Reading a nanobody interface with YukD

A phenylalanine sits on a strand just past the start of the target chain, offering an aromatic ring to anything that docks there. Around it the site takes in a second strand, some loops and a helix lined with glutamates. The target is the type VII secretion system protein YukD from Lewinellaceae, or possibly one domain of it, and the binder is a 113-residue nanobody. Every structure and effect here comes from comparing computer predictions, and none is measured.

Target sequence: MSDFLNIVVRVMPGGEQLDVELPRFSTGQEILEGLLSENVAPRQTQQGEPLFYELISKTGNVRIEDHKTLHDLGIHDGETILLVPDLVAGSRIDR

Starting nanobody: QVQLVESGGGLVQPGRSLRLSCAASGYILSIVLIAWYRQAPGKQRELVASILSSGRTFYADSVKGRFTISRDNGKNTVYLQMNSLKPEDTAVYYCNVWIRKYWGQGTQVTVSS

Structure prediction before any mutation:
């Protein structure tokens, strides 16, 4: 079994798709940091407020938590992961 | 704008070592995921090793124990140390950020007696 998974990342809300190859044991935090460092999504609203993101497994409809790996969550080769802005967190912190 | 340039390839005998370099410009390597890939003649490009922003490393089964990926943030460079080279390691080696699809020229590694 390969230590790497071919994953489609869909950047929400625009729907842009990115093909990536991720280590099976990479964590949600590592994946999120890697995506945001590539400037695939804005980090601030138009008003300058910080904009935070979460990763969601499309198939499982479950959050990929910071310390969980793709392996922990049973994410398979070829699956889609959503990069979703936290639109509810304008007045709260979700870490 | 990111530019990644591979170097360090060559012709070596089986069992010898080479160190490949991936030099970056316009980019801070300590905060991105970098991977080494290779493509042998007639084969598809395959991922060989990756290093994450955390510093954690991952390897394809075919190179585990023989290859080591590392990063020198002071030189903005990622390395692939290749030990115990075999003829099946013959390929053009590329580095890339894992979400970018643009590829450089790569560096040729040929392992032959």
């Amino acid at each position: 079994m390969s230590d790497f998974l071919n994953i489609v990342v869909r950047v929400m809300p625009g729907g842009e798709q990115l093909d990536v190859e991720l280590p099976r044991f990479s964590t949600g935090q590592e994946i999120l940091e890697g995506l945001l460092s590539e400037n695939v999504a804005p980090r601030q609203t138009q008003q300058g407020e910080p904009l935070f993101y979460e990763l969601i497994s499309k198939t499982g409809n479950v959050r990929i938590e910071d310390h969980k790996t793709l392996h922990d969550l049973g994410i398979h080769d070829g699956e889609t992961i959503l990069l979703v802005p936290d639109l509810v967190a304008g007045s709260r912190i979700d870490r | 704008q990111v530019q990644l340039v591979e170097s360090g390839g060559g012709l070596v005998q089986p069992g010898r070592s080479l160190r490949l370099s991936c030099a970056a410009s316009g980019y801070i390597l300590s905060i991105v995921l970098i991977a080494w890939y290779r493509q042998a003649p007639g084969k598809q490009r395959e991922l060989v090793a990756s290093i994450l922003s955390s510093g954690r490393t991952f390897y394809a089964d075919s190179v585990k124990g023989r290859f080591t990926i590392s990063r020198d943030n002071g030189k903005n460079t990622v390395y692939l140390q290749m030990n115990s080279l075999k003829p099946e390691d013959t390929a053009v080696y590329y580095c890339n950020v894992w979400i970018r699809k643009y590829w450089g020229q790569g560096t040729q590694v040929t392992v032959s007696s």

Numbering runs sequentially along each chain and follows no antibody scheme. Every mutation is in the nanobody, and each variant is built on and compared with the current lead, which at first is the starting design.

L33, in CDR1, has no steady contact with the target. Would you categorise L33D as affinity-enhancing, affinity-reducing or affinity-neutral?

Prediction: Affinity-enhancing, and L33D joins the current lead. The aspartate only grazes target E30 and G34. Elsewhere, binder S50 meets target F4 and the backbones of binder W98 and I99 hydrogen-bond to target E38, while binder Y27 and L52 give up contacts. The benefit may come from a resettling of the interface.

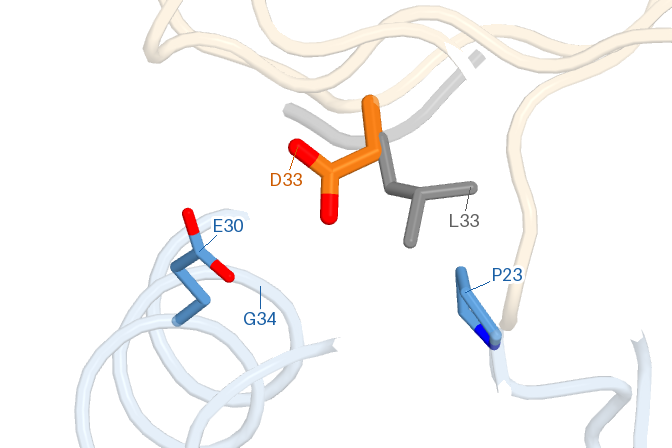
L33D near target P23, E30 and G34, with the old side chain gray, the new one orange and target residues blue. Dashes in these pictures mark polar contacts in a single prediction; the text goes by what most predictions agree on, which may be fewer bonds.

In the current lead, Y27 of CDR1 has no stable partner on the target. Is Y27F a gain, a loss or neutral for binding?

Prediction: Neutral, so Y27 stays. Phenylalanine finds no partner either, and despite small contact shifts elsewhere, the hydroxyl seems dispensable.

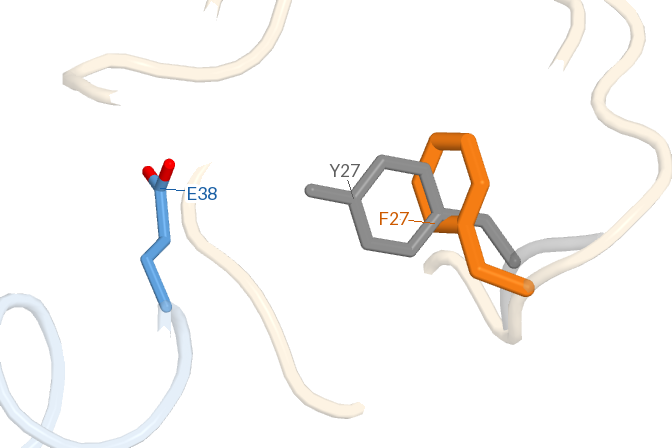
Y27F, shown with target E38.

R100, in CDR3, forms a salt bridge with target E16, rests against V40 and hydrogen-bonds through its backbone to E38. I only have budget for variants expected to improve binding. Does R100P qualify?

Prediction: It doesn't; binding goes down. Proline holds no steady contact, and neighbouring I99 loses its backbone bond to target E38, although binder W98 gains contact with target G34. Proline lacks an amide hydrogen and constrains the backbone, which probably spoils this loop's approach to E38.

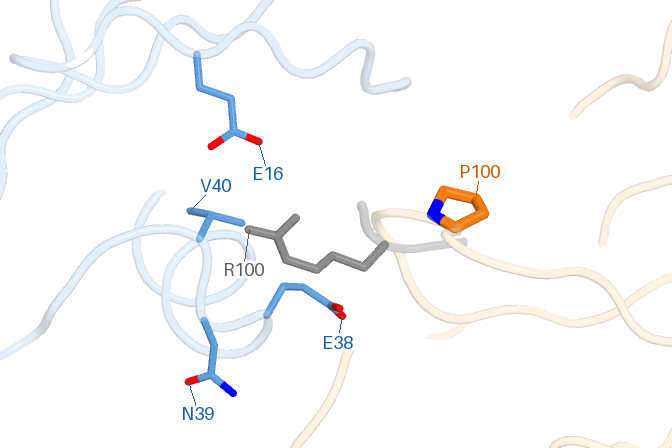
R100P, shown with target E16, E38, N39 and V40.

F58, in CDR2, lies against target F4, P23 and F25. Does F58I enhance affinity, reduce it or leave it alone?

Prediction: It reduces affinity sharply. The variant has no reliable docked arrangement, so there are no new contacts to read. A branched aliphatic side chain plausibly cannot replace a flat ring among these aromatic and proline rings.

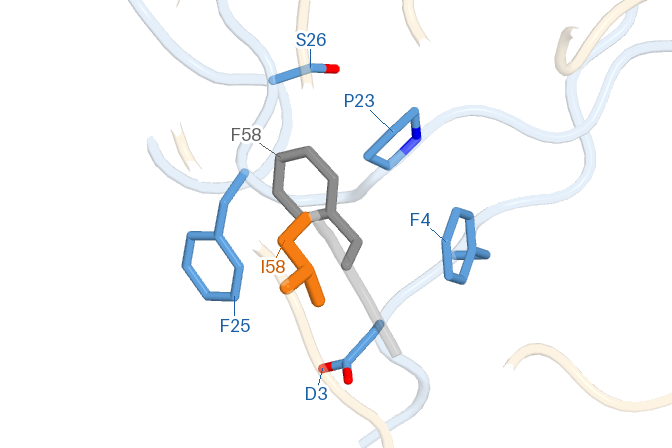
F58I, shown with target D3, F4, P23, F25 and S26.

Return to R100, with its salt bridge to target E16, backbone bond to E38 and contact with V40. How would you label R100L: gain, loss or neutral?

Prediction: A large loss. The nanobody can no longer be placed with confidence. Leucine keeps the amide hydrogen that proline lacks, and the contacts do not explain why it fares so badly.

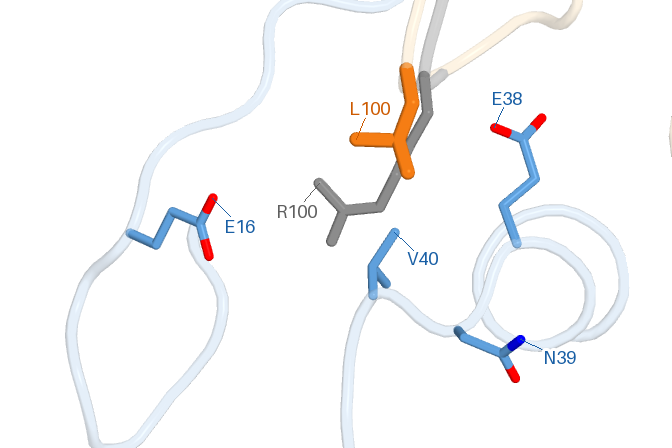
R100L, shown with target E16, E38, N39 and V40.

S53, in CDR2, makes no lasting target contact in the current lead. If I can pay only for better predicted binding, does S53I qualify?

Prediction: It qualifies; binding goes up, and S53I is carried forward. Isoleucine leans on target E33, while binder S54 gains packing against target E30 and binder W98 against target V20. A glutamate has a nonpolar stem beneath its charge, and the larger side chain may profit from covering it.

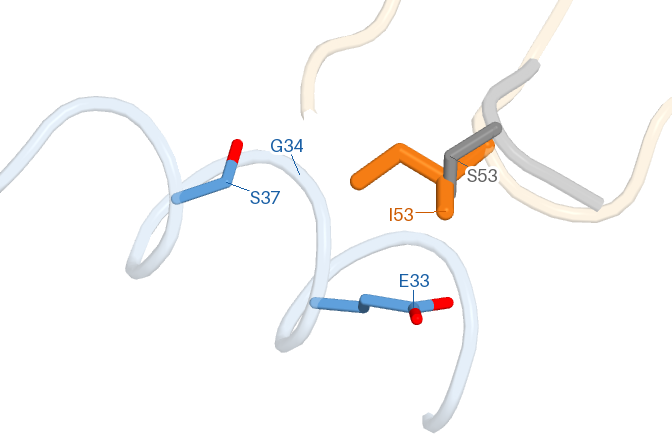
S53I, shown with target E33, G34 and S37.

Next door, L52 sits against target E30. Is L52Y affinity-enhancing, affinity-reducing or affinity-neutral?

Prediction: Strongly affinity-reducing. Tyrosine reaches target P23, S26 and E30 and hydrogen-bonds to S26. However, binder S50, S54 and F58 lose their packing against target F4, E30 and D3 respectively. The bulky ring appears to win its contacts at its neighbours' expense.

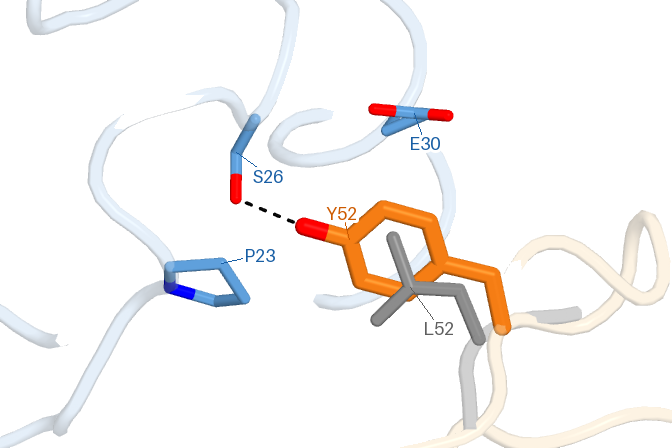
L52Y, shown with target P23, S26 and E30.

R56, in CDR2, lies along target E30, forms a salt bridge with it and hydrogen-bonds to the backbone of target F25. Gain, loss or neutral for R56G?

Prediction: Loss, by a wide margin. No trustworthy complex emerges. Glycine supplies neither the positive charge nor the reach that links the target's helix and loop, which is the likely cause.

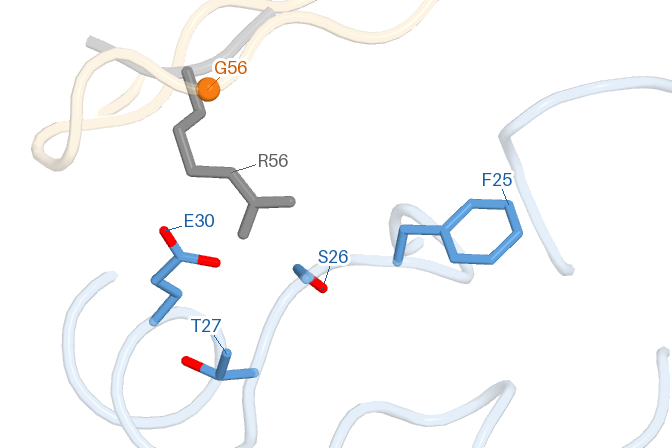
R56G, shown with target F25, S26, T27 and E30.

Binder F58 now touches target D3, F4, P23, F25 and S26, and F58Y adds just a hydroxyl. Does it earn a place in a budget reserved for predicted improvements?

Prediction: It doesn't; binding drops steeply. Tyrosine keeps most of the packing and hydrogen-bonds to the backbone of target F25. Yet its contact with target D3 goes, as do the backbone bond from binder Y59 to D3 and the packing of binder S54 against target E30. The fit may be too close to admit a hydroxyl without shifting CDR2.

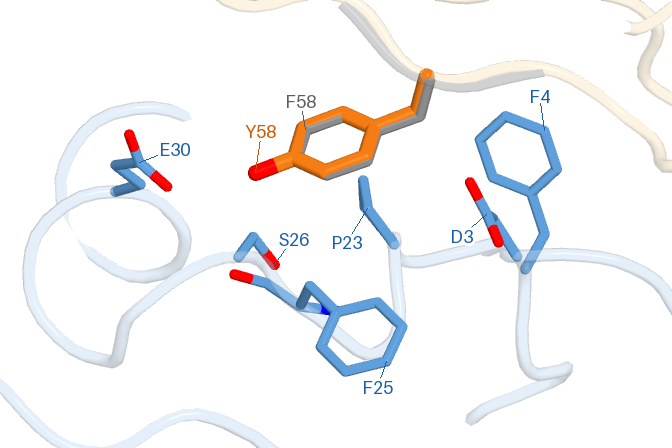
F58Y, shown with target D3, F4, P23, F25, S26 and E30.

Now take a pair. V32, in CDR1, touches target S37, and F58 occupies the patch around target F4, P23 and F25. How would you categorise the effect of V32F/F58H on affinity?

Prediction: Greatly affinity-reducing, with no dependable binding geometry. The more polar histidine is a reasonable suspect, given the earlier replacements of F58, but this variant cannot separate its effect from that of V32F.

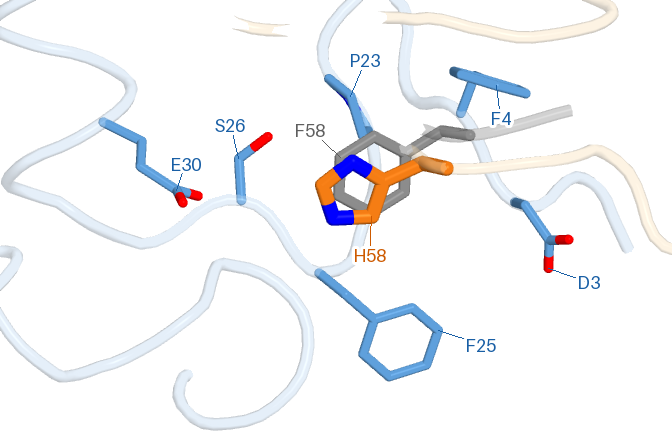
F58H, shown with target D3, F4, P23, F25, S26 and E30.

In the current lead, R100 retains its salt bridge to target E16 and its backbone bond to E38. Which label fits R100F: gain, loss or neutral?

Prediction: Neutral, and the current lead stands. Phenylalanine keeps the backbone bond and settles against target E38 and V40. Either the salt bridge contributes little or the new packing makes up for it.

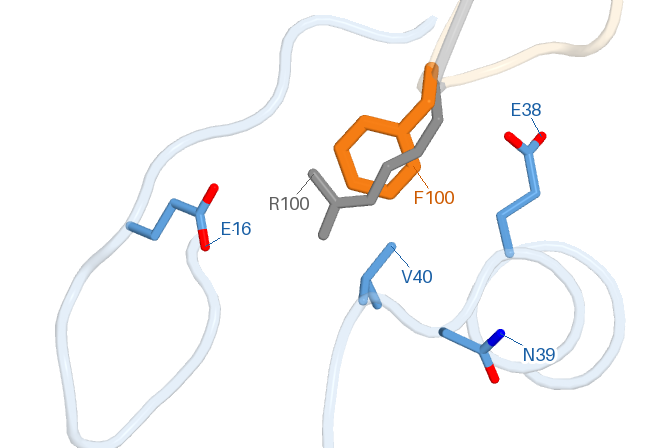
R100F, shown with target E16, E38, N39 and V40.

Binder R56 still spans target E30 and the F25 backbone. My budget covers only expected gains in binding. Does R56W qualify?

Prediction: It doesn't; binding falls a long way, and the nanobody's placement becomes uncertain. Since a large side chain fails as glycine does, the position probably depends on arginine's charge and hydrogen-bonding geometry.

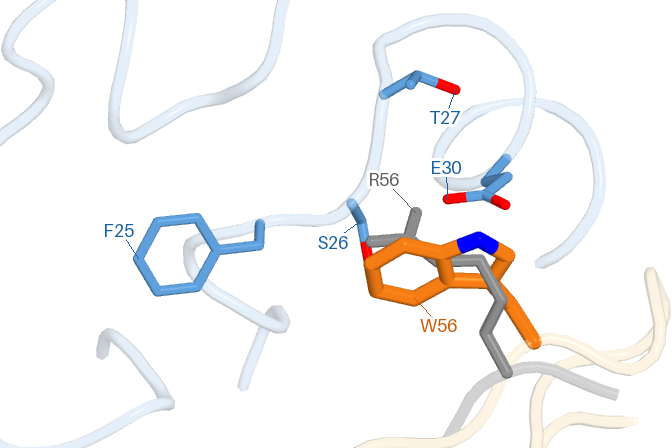
R56W, shown with target F25, S26, T27 and E30.

I31, in CDR1, hydrogen-bonds through its backbone to target S37, while R100 pairs with target E16 and makes its backbone bond to E38. Is I31S/R100T affinity-enhancing, affinity-reducing or affinity-neutral?

Prediction: Affinity-enhancing, and both mutations enter the current lead. Serine only brushes target S37. Threonine gives up the salt bridge but bonds to target E38 through both backbone and side chain, and binder W98 now meets target E21 and bonds to its backbone. A hydroxyl suits a carboxylate and may explain the benefit, though neither mutation is tested alone.

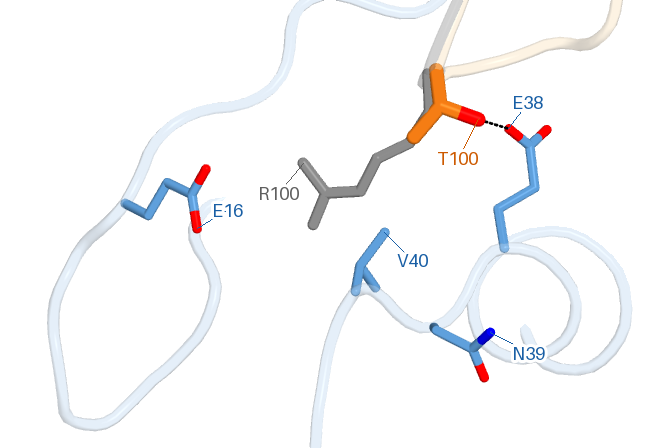
R100T, shown with target E16, E38, N39 and V40.

Binder V32 now makes only glancing contact with target S37. Would you label V32K a gain, a loss or neutral?

Prediction: Neutral, so the lysine is not kept. It hydrogen-bonds to the backbone of target S37, but binder W98 and I99 lose their backbone bonds to target E38, and W98 its packing against target E21. These changes may roughly cancel.

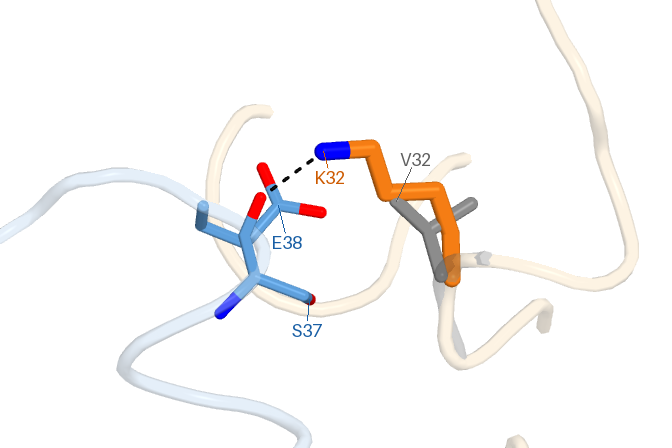
V32K, shown with target S37 and E38.

W98, in CDR3, covers the target strand from V20 to P23, bonds to the E21 backbone and uses its own backbone to bond to E38. Binder R56 holds target E30 and F25. With funds only for predicted improvements, do I order R56G/W98L?

Prediction: No; binding goes far down, and no convincing complex forms. R56G is already very damaging on its own, so we learn little about W98L.

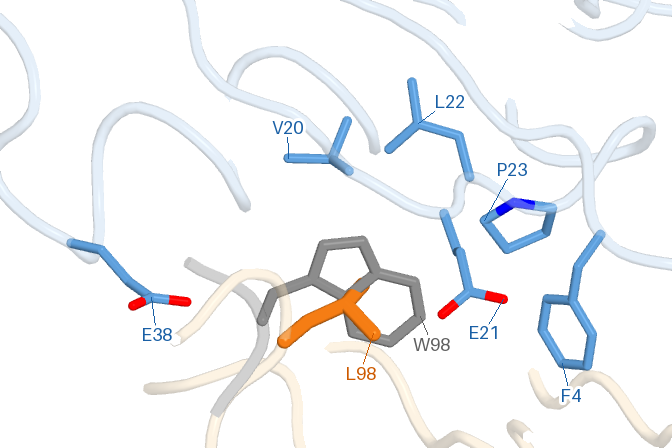
W98L, with the variant laid onto the earlier design's pose, beside target F4, V20, E21, L22, P23 and E38.

Back to binder V32, which still just skims target S37. Would you expect V32Y to enhance affinity, reduce it or be neutral?

Prediction: It enhances affinity, and V32Y is carried forward. Tyrosine rests against target E38, and binder W98 gains contact with target F4. The ring plausibly helps enclose E38 while sparing the CDR3 backbone bonds that are lost with lysine.

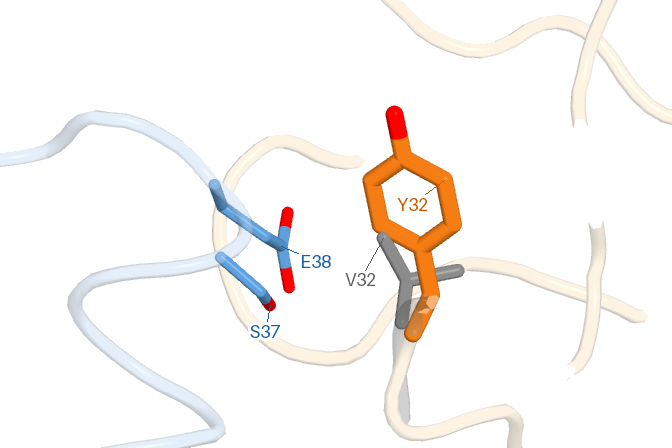
V32Y, shown with target S37 and E38.

Binder F58 remains nestled against target D3, F4, P23 and F25. Is F58M a gain, a loss or neutral for binding?

Prediction: A heavy loss, with no secure docking position. Methionine is hydrophobic and flexible, so the result suggests that this patch needs the shape of phenylalanine as well as its nonpolar character.

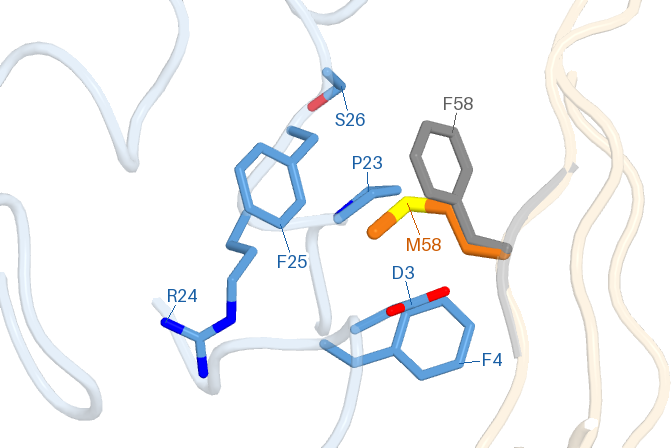
F58M, with the variant laid onto the earlier design's pose, beside target D3, F4, P23, R24, F25 and S26.

The best design of the series carries I31S/V32Y/L33D/S53I/R100T. Its modelled interface is confident, and it is predicted to bind far better than the start.

Final nanobody: QVQLVESGGGLVQPGRSLRLSCAASGYILSSYDIAWYRQAPGKQRELVASILISGRTFYADSVKGRFTISRDNGKNTVYLQMNSLKPEDTAVYYCNVWITKYWGQGTQVTVSS

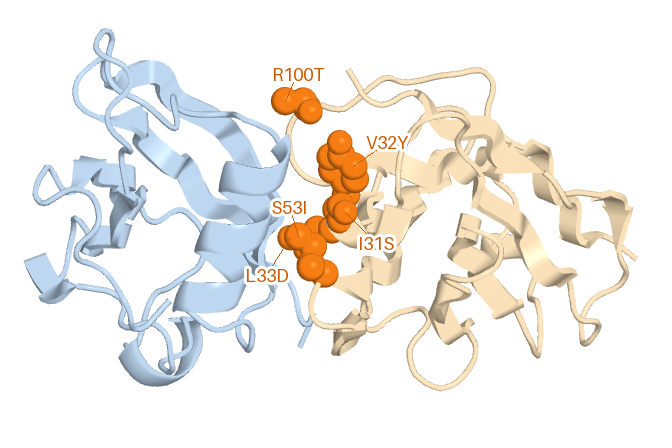
The whole final complex, with the target pale blue, the binder pale orange and side chains that differ from the start as orange spheres.

So what does this target want from a binder? Against target F4, P23 and F25, the predictions favor phenylalanine at binder position 58. At target E30 they favor arginine at 56, which also reaches the F25 backbone, supported by leucine at 52 and a hydrogen bond from S54. Isoleucine is preferred to serine at 53, beside target E33.

Around target E38, the predictions favor a CDR3 whose backbone at 98 to 100 can hydrogen-bond to the glutamate, with tyrosine at 32 alongside. Threonine at 100 adds a hydroxyl there, though its benefit is seen only together with serine at 31. Binder W98 and I99 supply broad nonpolar contact with the target's strands and helix, but neither is tested alone. Aspartate is preferred to leucine at 33, apparently for indirect reasons.

The predictions argue against glycine or tryptophan at 56, tyrosine at 52, proline or leucine at 100, and even conservative replacements at 58. They also give little reason to prize a new hydrogen bond when it costs neighbouring residues their contacts.